Fitting an antibody to a glutaredoxin domain-containing protein

How can a binder grip a surface where charged side chains lie among oily and aromatic ones? It must cover the nonpolar parts without stranding a charge or crowding its own loops. That is the problem posed by this glutaredoxin domain-containing protein from Peptoniphilus. Every structure and effect on binding described here comes from computation, not experiment.

Target sequence: MIKLFISSLCPDCPAALDYVKKHGIKVQIIDITSSMKALKFYLKYRDRHPYFKSIKREGKVGVPLFMIDNGRRFYTLEEFSRL

Starting antibody Fv: VH: EVQLVESGGGLVQPGGSLRLSCAASGFTLSDYDIHWVRQAPGKGLEWVASIERIFNNTYYADSVKGRFTISADTSKNTAYLQMNSLRAEDTAVYYCARELFVRGRFLLTLDYWGQGTLVTVSS VL: DIQMTQSPSSLSASVGDRVTITCRASQSIYKLLAWYQQKPGKAPKLLIYSASTLQSGVPSRFSGSRSGTDFTLTISSLQPEDFATYYCQQSYDTPSTFGQGTKVEIK

Here is the predicted structure of the unmutated complex.
């Protein structure tokens, strides 16, 4: 199942939520600011996956973010929409 | 030059075990996800197992789960498939293959394959 | 699991013909599909990934396209070296699955 990482505090995240609703995309939504468990789950990938190298260098959190294939591939909203 | 060379195939009785090796050259094994794919004589391709580089998670087809174990030894630049409790339906050519990595993404697509090693499970 | 239904199972064509092979996914896989060529006694060779992106070194007569869950491999002008079996593979999710194969025979 596709996971969509968001934060309720993130101004770009409503666009991703609207996109999945509009296109009927079944996702598991994970709000990384809703609990320490959600944050730790996200950081497991953000700290180690090579996709995040530039995101971390730029000081960004990295949400909204789509994750597929058991945490092996990541897409921004723009990238996911072109799939 | 990227190469994968399988070895360890042969004839084994049902219930027996074999260990396949996949020796990699021209790239560092631990930088890539490695897959095993098999092909029964005259049949199509069947994905068997994979090992992912970042967390060393392993994944298995339902047909082999609990019987086969994929692993890697980075010091030897070699991946392995330990096959236990072998059955006649496990008879196939076994390929190891490297997962394509492009612009920060693993694509679950196999860009280099070995030549294969034959496993025959027969009385 | 995602089933890949490939058709036809075999076809015969002449050198110079346009050949199409189709593959249907049992669910949406977006454009995340690969095509492979396998010649007798050889390992498969990657032709196309992400539905339409040609792998380096693959001749431009090969192309791929998508319409929803239907995917097509096209050989625009069949050459003698294109005699092979072709497989699609969903590259969306693990466990990965392949189509049953299409054998292309040259008349």
């Amino acid at each position: 199942m596709i996971k969509l990482f968001i934060s309720s505090l993130c101004p770009d995240c409503p666009a991703a939520l609207d996109y999945v609703k509009k296109h009927g995309i079944k996702v598991q939504i994970i709000d990384i600011t809703s609990s320490m468990k959600a944050l730790k789950f996200y950081l497991k990938y953000r700290d180690r996956h090579p996709y995040f190298k530039s995101i971390k260098r730029e000081g960004k959190v990295g949400v909204p973010l789509f994750m597929i294939d058991n945490g092996r591939r990541f897409y921004t909203l723009e990238e996911f929409s072109r799939l | 030059e990227v190469q994968l060379v399988e070895s360890g195939g042969g004839l084994v009785q049902p219930g027996g075990s074999l260990r396949l090796s996949c020796a990699a050259s021209g790239f560092t094994l631990s930088d890539y996800d490695i897959h095993w794919v098999r092909q029964a004589p005259g049949k199509g391709l069947e994905w068997v197992a994979s090992i992912e580089r970042i967390f060393n998670n392993t994944y298995y087809a339902d047909s082999v789960k609990g019987r086969f174990t994929i692993s890697a030894d980075t010091s030897k630049n070699t991946a392995y498939l330990q096959m236990n409790s072998l059955r006649a339906e496990d008879t196939a050519v076994y390929y190891c293959a490297r997962e394509l990595f492009v612009r920060g993404r693993f694509l679950l697509t196999l860009d280099y394959w070995g030549q294969g090693t034959l496993v025959t499970v027969s009385s | 699991d995602i089933q890949m239904t490939q058709s036809p199972s075999s076809l015969s064509a002449s050198v110079g013909d346009r050949v199409t092979i189709t593959c249907r996914a049992s669910q949406s896989i977006y454009k995340l599909l690969a095509w492979y060529q396998q010649k007798p006694g050889k390992a498969p060779k990657l032709l196309i990934y992400s539905a339409s992106t040609l792998q380096s070194g693959v001749p431009s007569r090969f192309s791929g396209s998508r319409s929803g869950t239907d995917f097509t491999l096209t050989i625009s002008s069949l050459q003698p070296e294109d005699f092979a079996t072709y497989y699609c593979q969903q590259s969306y999710d693990t466990p990965s699955t392949f189509g049953q194969g299409t054998k292309v025979e040259i008349k």

H: and L: mark the antibody's heavy and light chains, and residues without a prefix belong to the target. Numbering runs sequentially along each chain. The starting design is our first lead.

We begin with H:F106Y in CDR-H3, where the phenylalanine only grazes Arg72 and Arg73. Does this variant retain less affinity than the current lead?

Prediction: No, it holds more, and becomes the lead. The backbone of H:Tyr106 hydrogen-bonds to Arg73, and that of L:Thr94 to Asn70. Neither bond uses the added hydroxyl, so the benefit may come from how the loops settle.

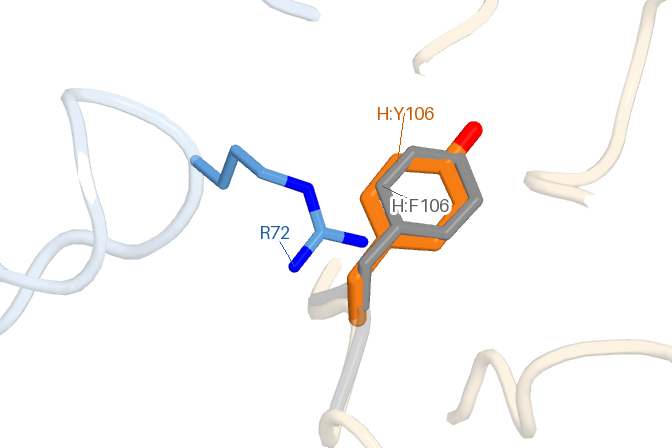
H:F106Y near Arg72, with the old side chain gray, the new one orange and target residues blue. In every panel, a dashed line is a polar contact in that particular model; the description keeps to bonds found in a majority of the models.

H:Gly104 lies at the fringe of His49 and Tyr51, while L:Tyr30 rests against Ile2, Phe80 and Leu83. If we introduce H:G104A/L:Y30W, does binding go down?

Prediction: Yes, it drops sharply, and no reliable pose emerges. The loop may need glycine's flexibility, or tryptophan may be too bulky; this step cannot separate the two.

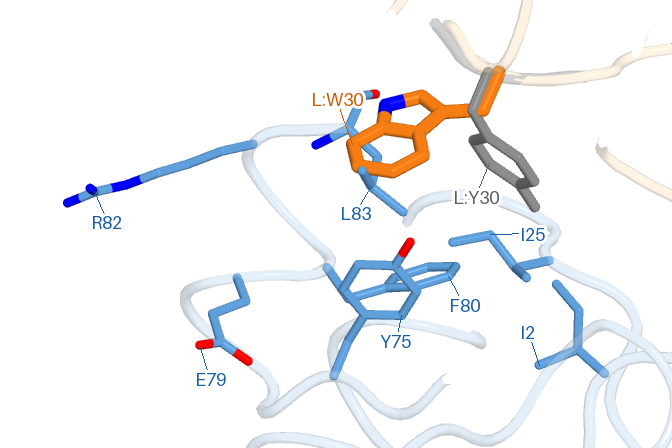
L:Y30W laid onto the earlier pose, near Ile2, Phe80 and Leu83.

In CDR-H2, H:Phe55 leans on Lys44, Tyr45 and Arg48. Does H:F55Y make the binder stickier?

Prediction: No, less sticky. The tyrosine keeps Tyr45 and Arg48 but trades packing against Lys44 for a hydrogen bond to its backbone. That bond may not repay the cost of taking a hydroxyl out of water.

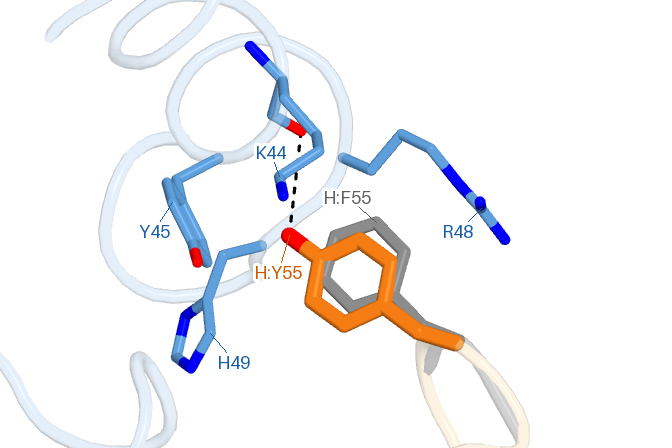
H:F55Y beside Lys44, Tyr45, Arg48 and His49.

In CDR-L3, L:Asp93 sits close to Asp69, another negative charge. Does L:D93E leave less affinity than the current lead has?

Prediction: No, it holds more, and we carry it forward. Glutamate only brushes Asp69 and Arg73, so its longer arm probably moves the charge away. L:Thr94 gains a hydrogen bond to Arg72, although both bonds from the first step disappear.

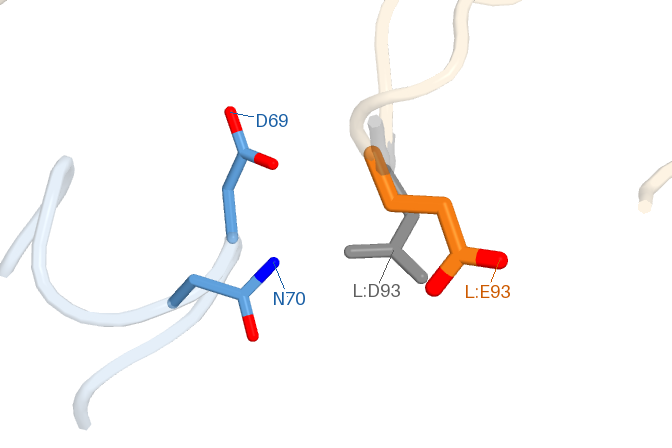
L:D93E near Asp69 and Asn70.

Nearby, L:Ser91 hydrogen-bonds to Arg73 through its backbone. With L:S91Y, does binding go down?

Prediction: Yes, steeply, and the complex cannot be modelled with confidence. A large ring probably has no room where the backbone approaches the target so closely.

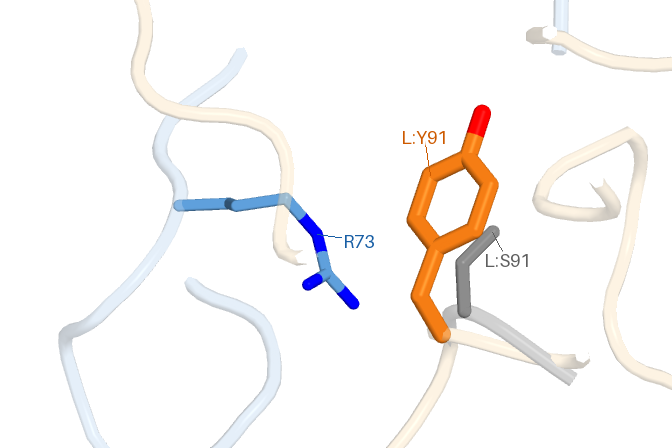
L:S91Y beside Arg73.

H:Ile54 nestles against Arg48, His49 and Pro50, with a backbone hydrogen bond to Arg48. Does H:I54Q make the binder stickier?

Prediction: No, far less sticky. Glutamine finds no lasting contact, and neighboring H:Phe55 loses Lys44 and Tyr45. A polar amide seems a poor substitute for the hydrocarbon that seats this loop.

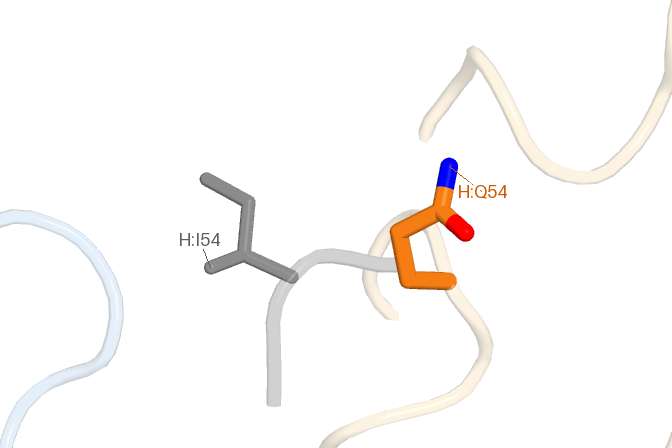
H:I54Q, with the old binder laid onto the new pose.

Next comes H:Y59W/H:Y106H/L:K31R/L:S91G. H:Tyr59 skims Asn70 and Arg72, and H:Tyr106 skims Arg73. L:Lys31 lies against Leu83 and bonds to the Arg82 backbone, while L:Ser91 bonds to Arg73. Does this variant retain less affinity?

Prediction: Yes, much less. H:Trp59 settles against Arg72, H:His106 makes only glancing contacts, and L:Gly91 keeps the backbone bond. L:Arg31 loses the bond to Arg82, and H:Arg105 stops packing against Arg73. No single change can be blamed.

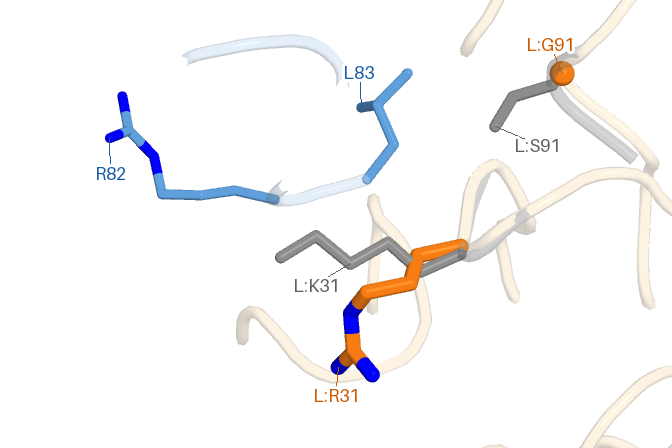
L:K31R/L:S91G, with Arg82 and Leu83 drawn.

H:Leu108 has only slight contact with Asp69, Arg72 and Arg73. If we introduce H:L108M, does binding go down?

Prediction: Yes, it drops a long way. Methionine makes the same faint contacts, so they do not explain the loss.

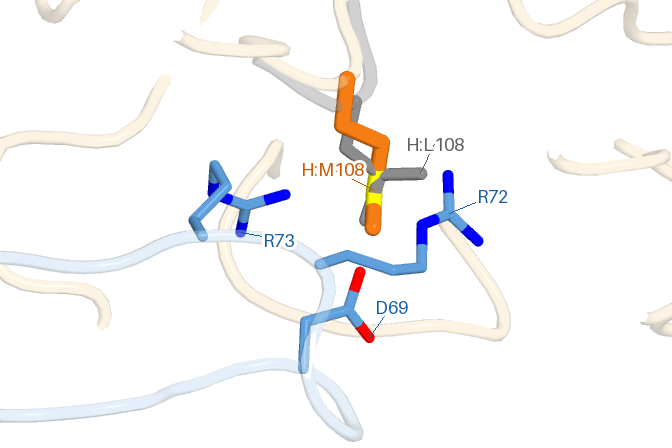
H:L108M near Asp69, Arg72 and Arg73.

H:I54S/H:L108E alters both the isoleucine against Arg48, His49 and Pro50 and that leucine near the arginines. Is the binder stickier?

Prediction: No, much less sticky. H:Glu108 forms a salt bridge with Arg73 but also approaches the like-charged Asp69. The pose shifts, H:Ser54 has no stable contact, and H:Phe55 loses its packing. Either change could be responsible, though the detached loop recalls the glutamine result.

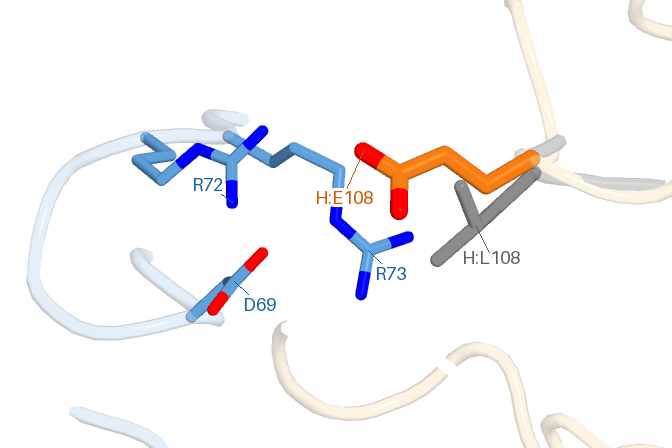
H:L108E near Asp69, Arg72 and Arg73, with the old binder laid onto the new pose.

H:Thr109 has no persistent contact with the target. Does H:T109A retain less affinity than the current lead?

Prediction: No, about the same, and the lead stays. Alanine makes no steady contact either, yet the pose moves. H:Asp33 gains a salt bridge to Arg73 and H:Glu52 one to Arg72, while H:Ile54 loses Arg48 and His49. The gains and losses may cancel.

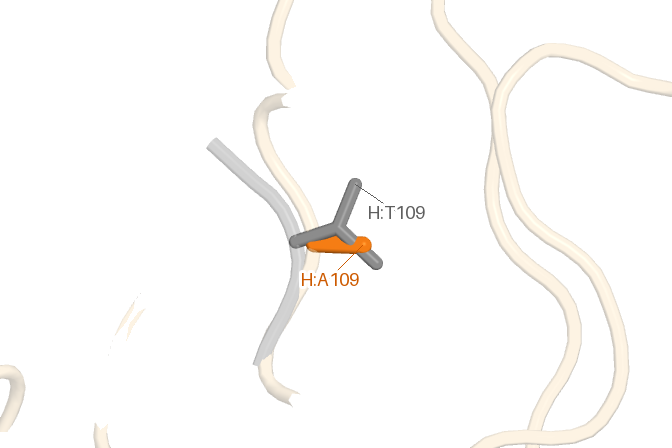
H:T109A, with the old binder laid onto the new pose.

Return to H:Ile54 and its seat on Arg48, His49 and Pro50. With H:I54M, does binding go down?

Prediction: Yes, it falls sharply. Methionine keeps those contacts and the backbone bond, while H:Phe55 loses Lys44. That hardly explains so large a drop; perhaps a flexible, unbranched chain braces the loop less well.

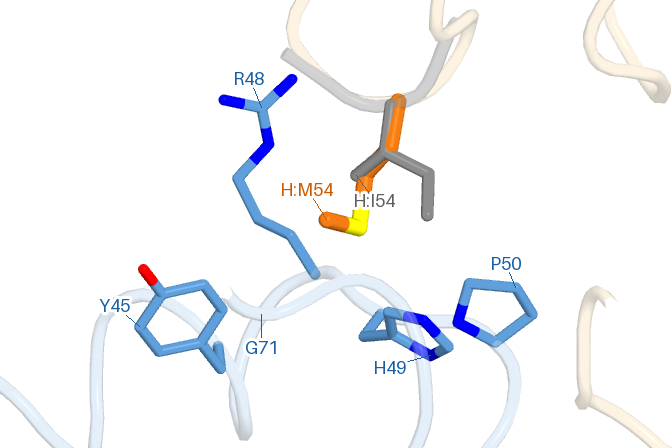
H:I54M among Tyr45, Arg48, His49 and Pro50.

H:F55Y/L:L32V changes the ring against Lys44, Tyr45 and Arg48, along with a leucine that just reaches Ile68, Arg73, Tyr75 and Leu83. Does the pair make the binder stickier?

Prediction: No, far less sticky. The pose shifts, H:Tyr55 moves onto Pro50, and L:Val32 has no lasting contact. The tyrosine was already unfavorable on an earlier lead, and valine's shorter reach may add to the loss.

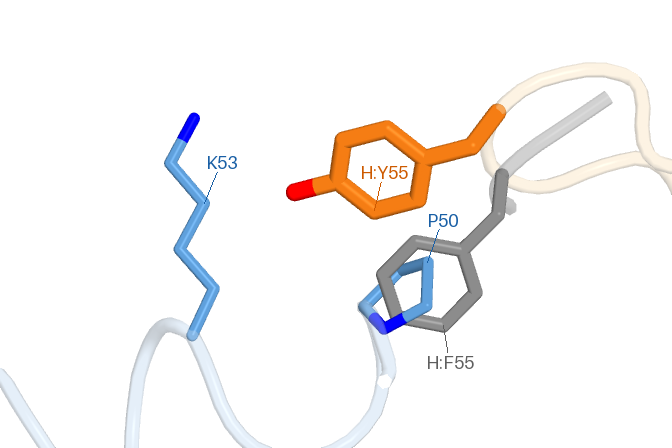
H:F55Y near Pro50 and Lys53, with the old binder laid onto the new pose.

Now consider H:I54L/L:Y30F/L:L32F/L:S96T. H:Ile54 covers Arg48, His49 and Pro50, and L:Tyr30 covers Ile2, Phe80 and Leu83. L:Leu32 sits loosely by Ile68, Arg73, Tyr75 and Leu83, and L:Ser96 has no steady partner. Does this variant retain less affinity?

Prediction: No, it holds more, and takes the lead. L:Phe32 presses against all four residues that leucine only grazed. L:Phe30 keeps its patch, H:Leu54 keeps Arg48 and His49, and L:Thr96 stays clear. H:Tyr106 also closes onto His49 and Arg72. Filling the space at L:32 is a plausible reason, but the changes share the credit.

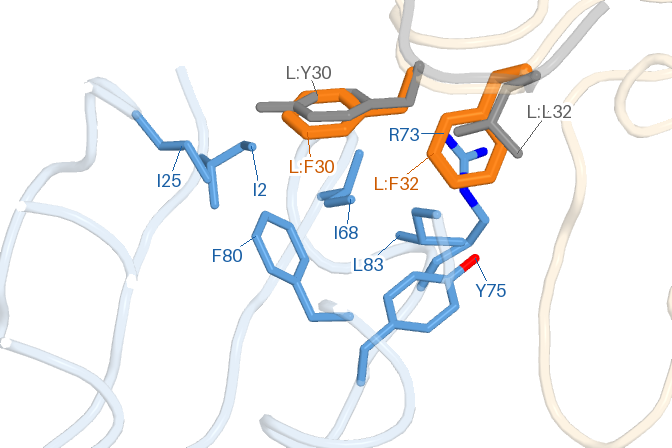
L:Y30F/L:L32F among Ile2, Ile68, Arg73, Tyr75, Phe80 and Leu83.

H:Val102 makes no regular contact, while L:Tyr92 lies against Ile2 and Ile68 and bonds to Arg73 through its backbone. If we introduce H:V102L/L:Y92F, does binding go down?

Prediction: No, it goes up, and both changes are kept. L:Phe92 preserves those contacts, and H:Leu102 stays off the target. At Arg72, a hydrogen bond from H:Tyr59 appears and the salt bridge from H:Asp33 goes. Shedding a hydroxyl beside two isoleucines may help, though neither change is tested alone.

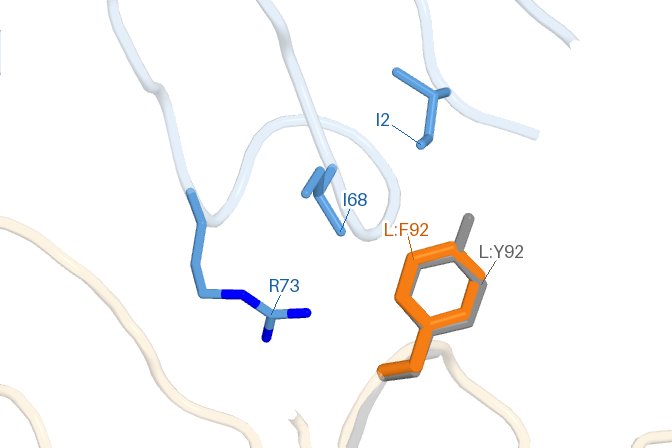
L:Y92F beside Ile2, Ile68 and Arg73.

H:Arg105 lies along Arg73 and Tyr75, bonds to the Phe74 backbone and forms a salt bridge with Glu79. Does H:R105K make the binder stickier?

Prediction: No, less sticky. Lysine keeps these contacts, and H:Asp33 and H:Glu99 gain salt bridges to Arg72, but H:Tyr59 loses its bond there and H:Leu107 leaves Arg73. Arginine's broad, flat tip may fit better than lysine's compact one.

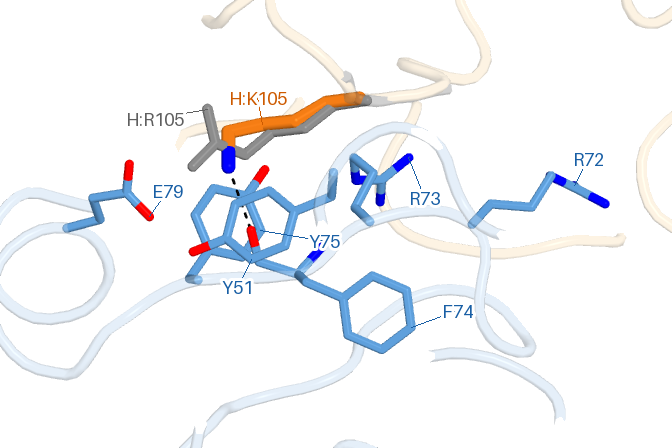
H:R105K near Arg73, Phe74, Tyr75 and Glu79.

The best design carries H:I54L/H:V102L/H:F106Y and L:Y30F/L:L32F/L:Y92F/L:D93E/L:S96T. It has a confidently modelled interface and is predicted to bind far better than the start.

Final sequence: VH: EVQLVESGGGLVQPGGSLRLSCAASGFTLSDYDIHWVRQAPGKGLEWVASIERLFNNTYYADSVKGRFTISADTSKNTAYLQMNSLRAEDTAVYYCARELFLRGRYLLTLDYWGQGTLVTVSS VL: DIQMTQSPSSLSASVGDRVTITCRASQSIFKFLAWYQQKPGKAPKLLIYSASTLQSGVPSRFSGSRSGTDFTLTISSLQPEDFATYYCQQSFETPTTFGQGTKVEIK

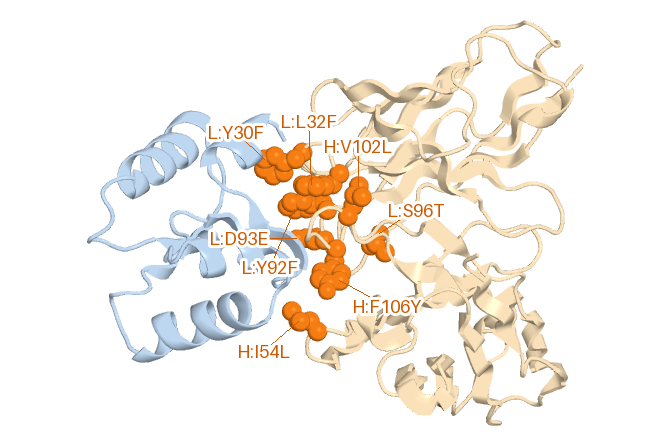
The final complex, target pale blue and binder pale orange, with side chains that differ from the start as orange spheres.

What does this target want? The predictions favor phenylalanines at L:30, L:32 and L:92 over the patch formed by Ile2, Ile68, Tyr75, Phe80 and Leu83. Along the stretch from Lys44 to Pro50, they favor a branched hydrocarbon at H:54 and phenylalanine at H:55. Around Arg72 and Arg73, they favor hydrogen bonds from H:Tyr59, H:Tyr106, L:Ser91, L:Phe92 and L:Thr94, many through the backbone, with H:Arg105 reaching Glu79 and leucine kept at H:108.

They disfavor a short acid at L:93 beside Asp69, a bulky ring at L:91, a hydroxyl at H:55, and polar residues or methionine at H:54. Extra salt bridges to the target's arginines do not by themselves promise stronger predicted binding.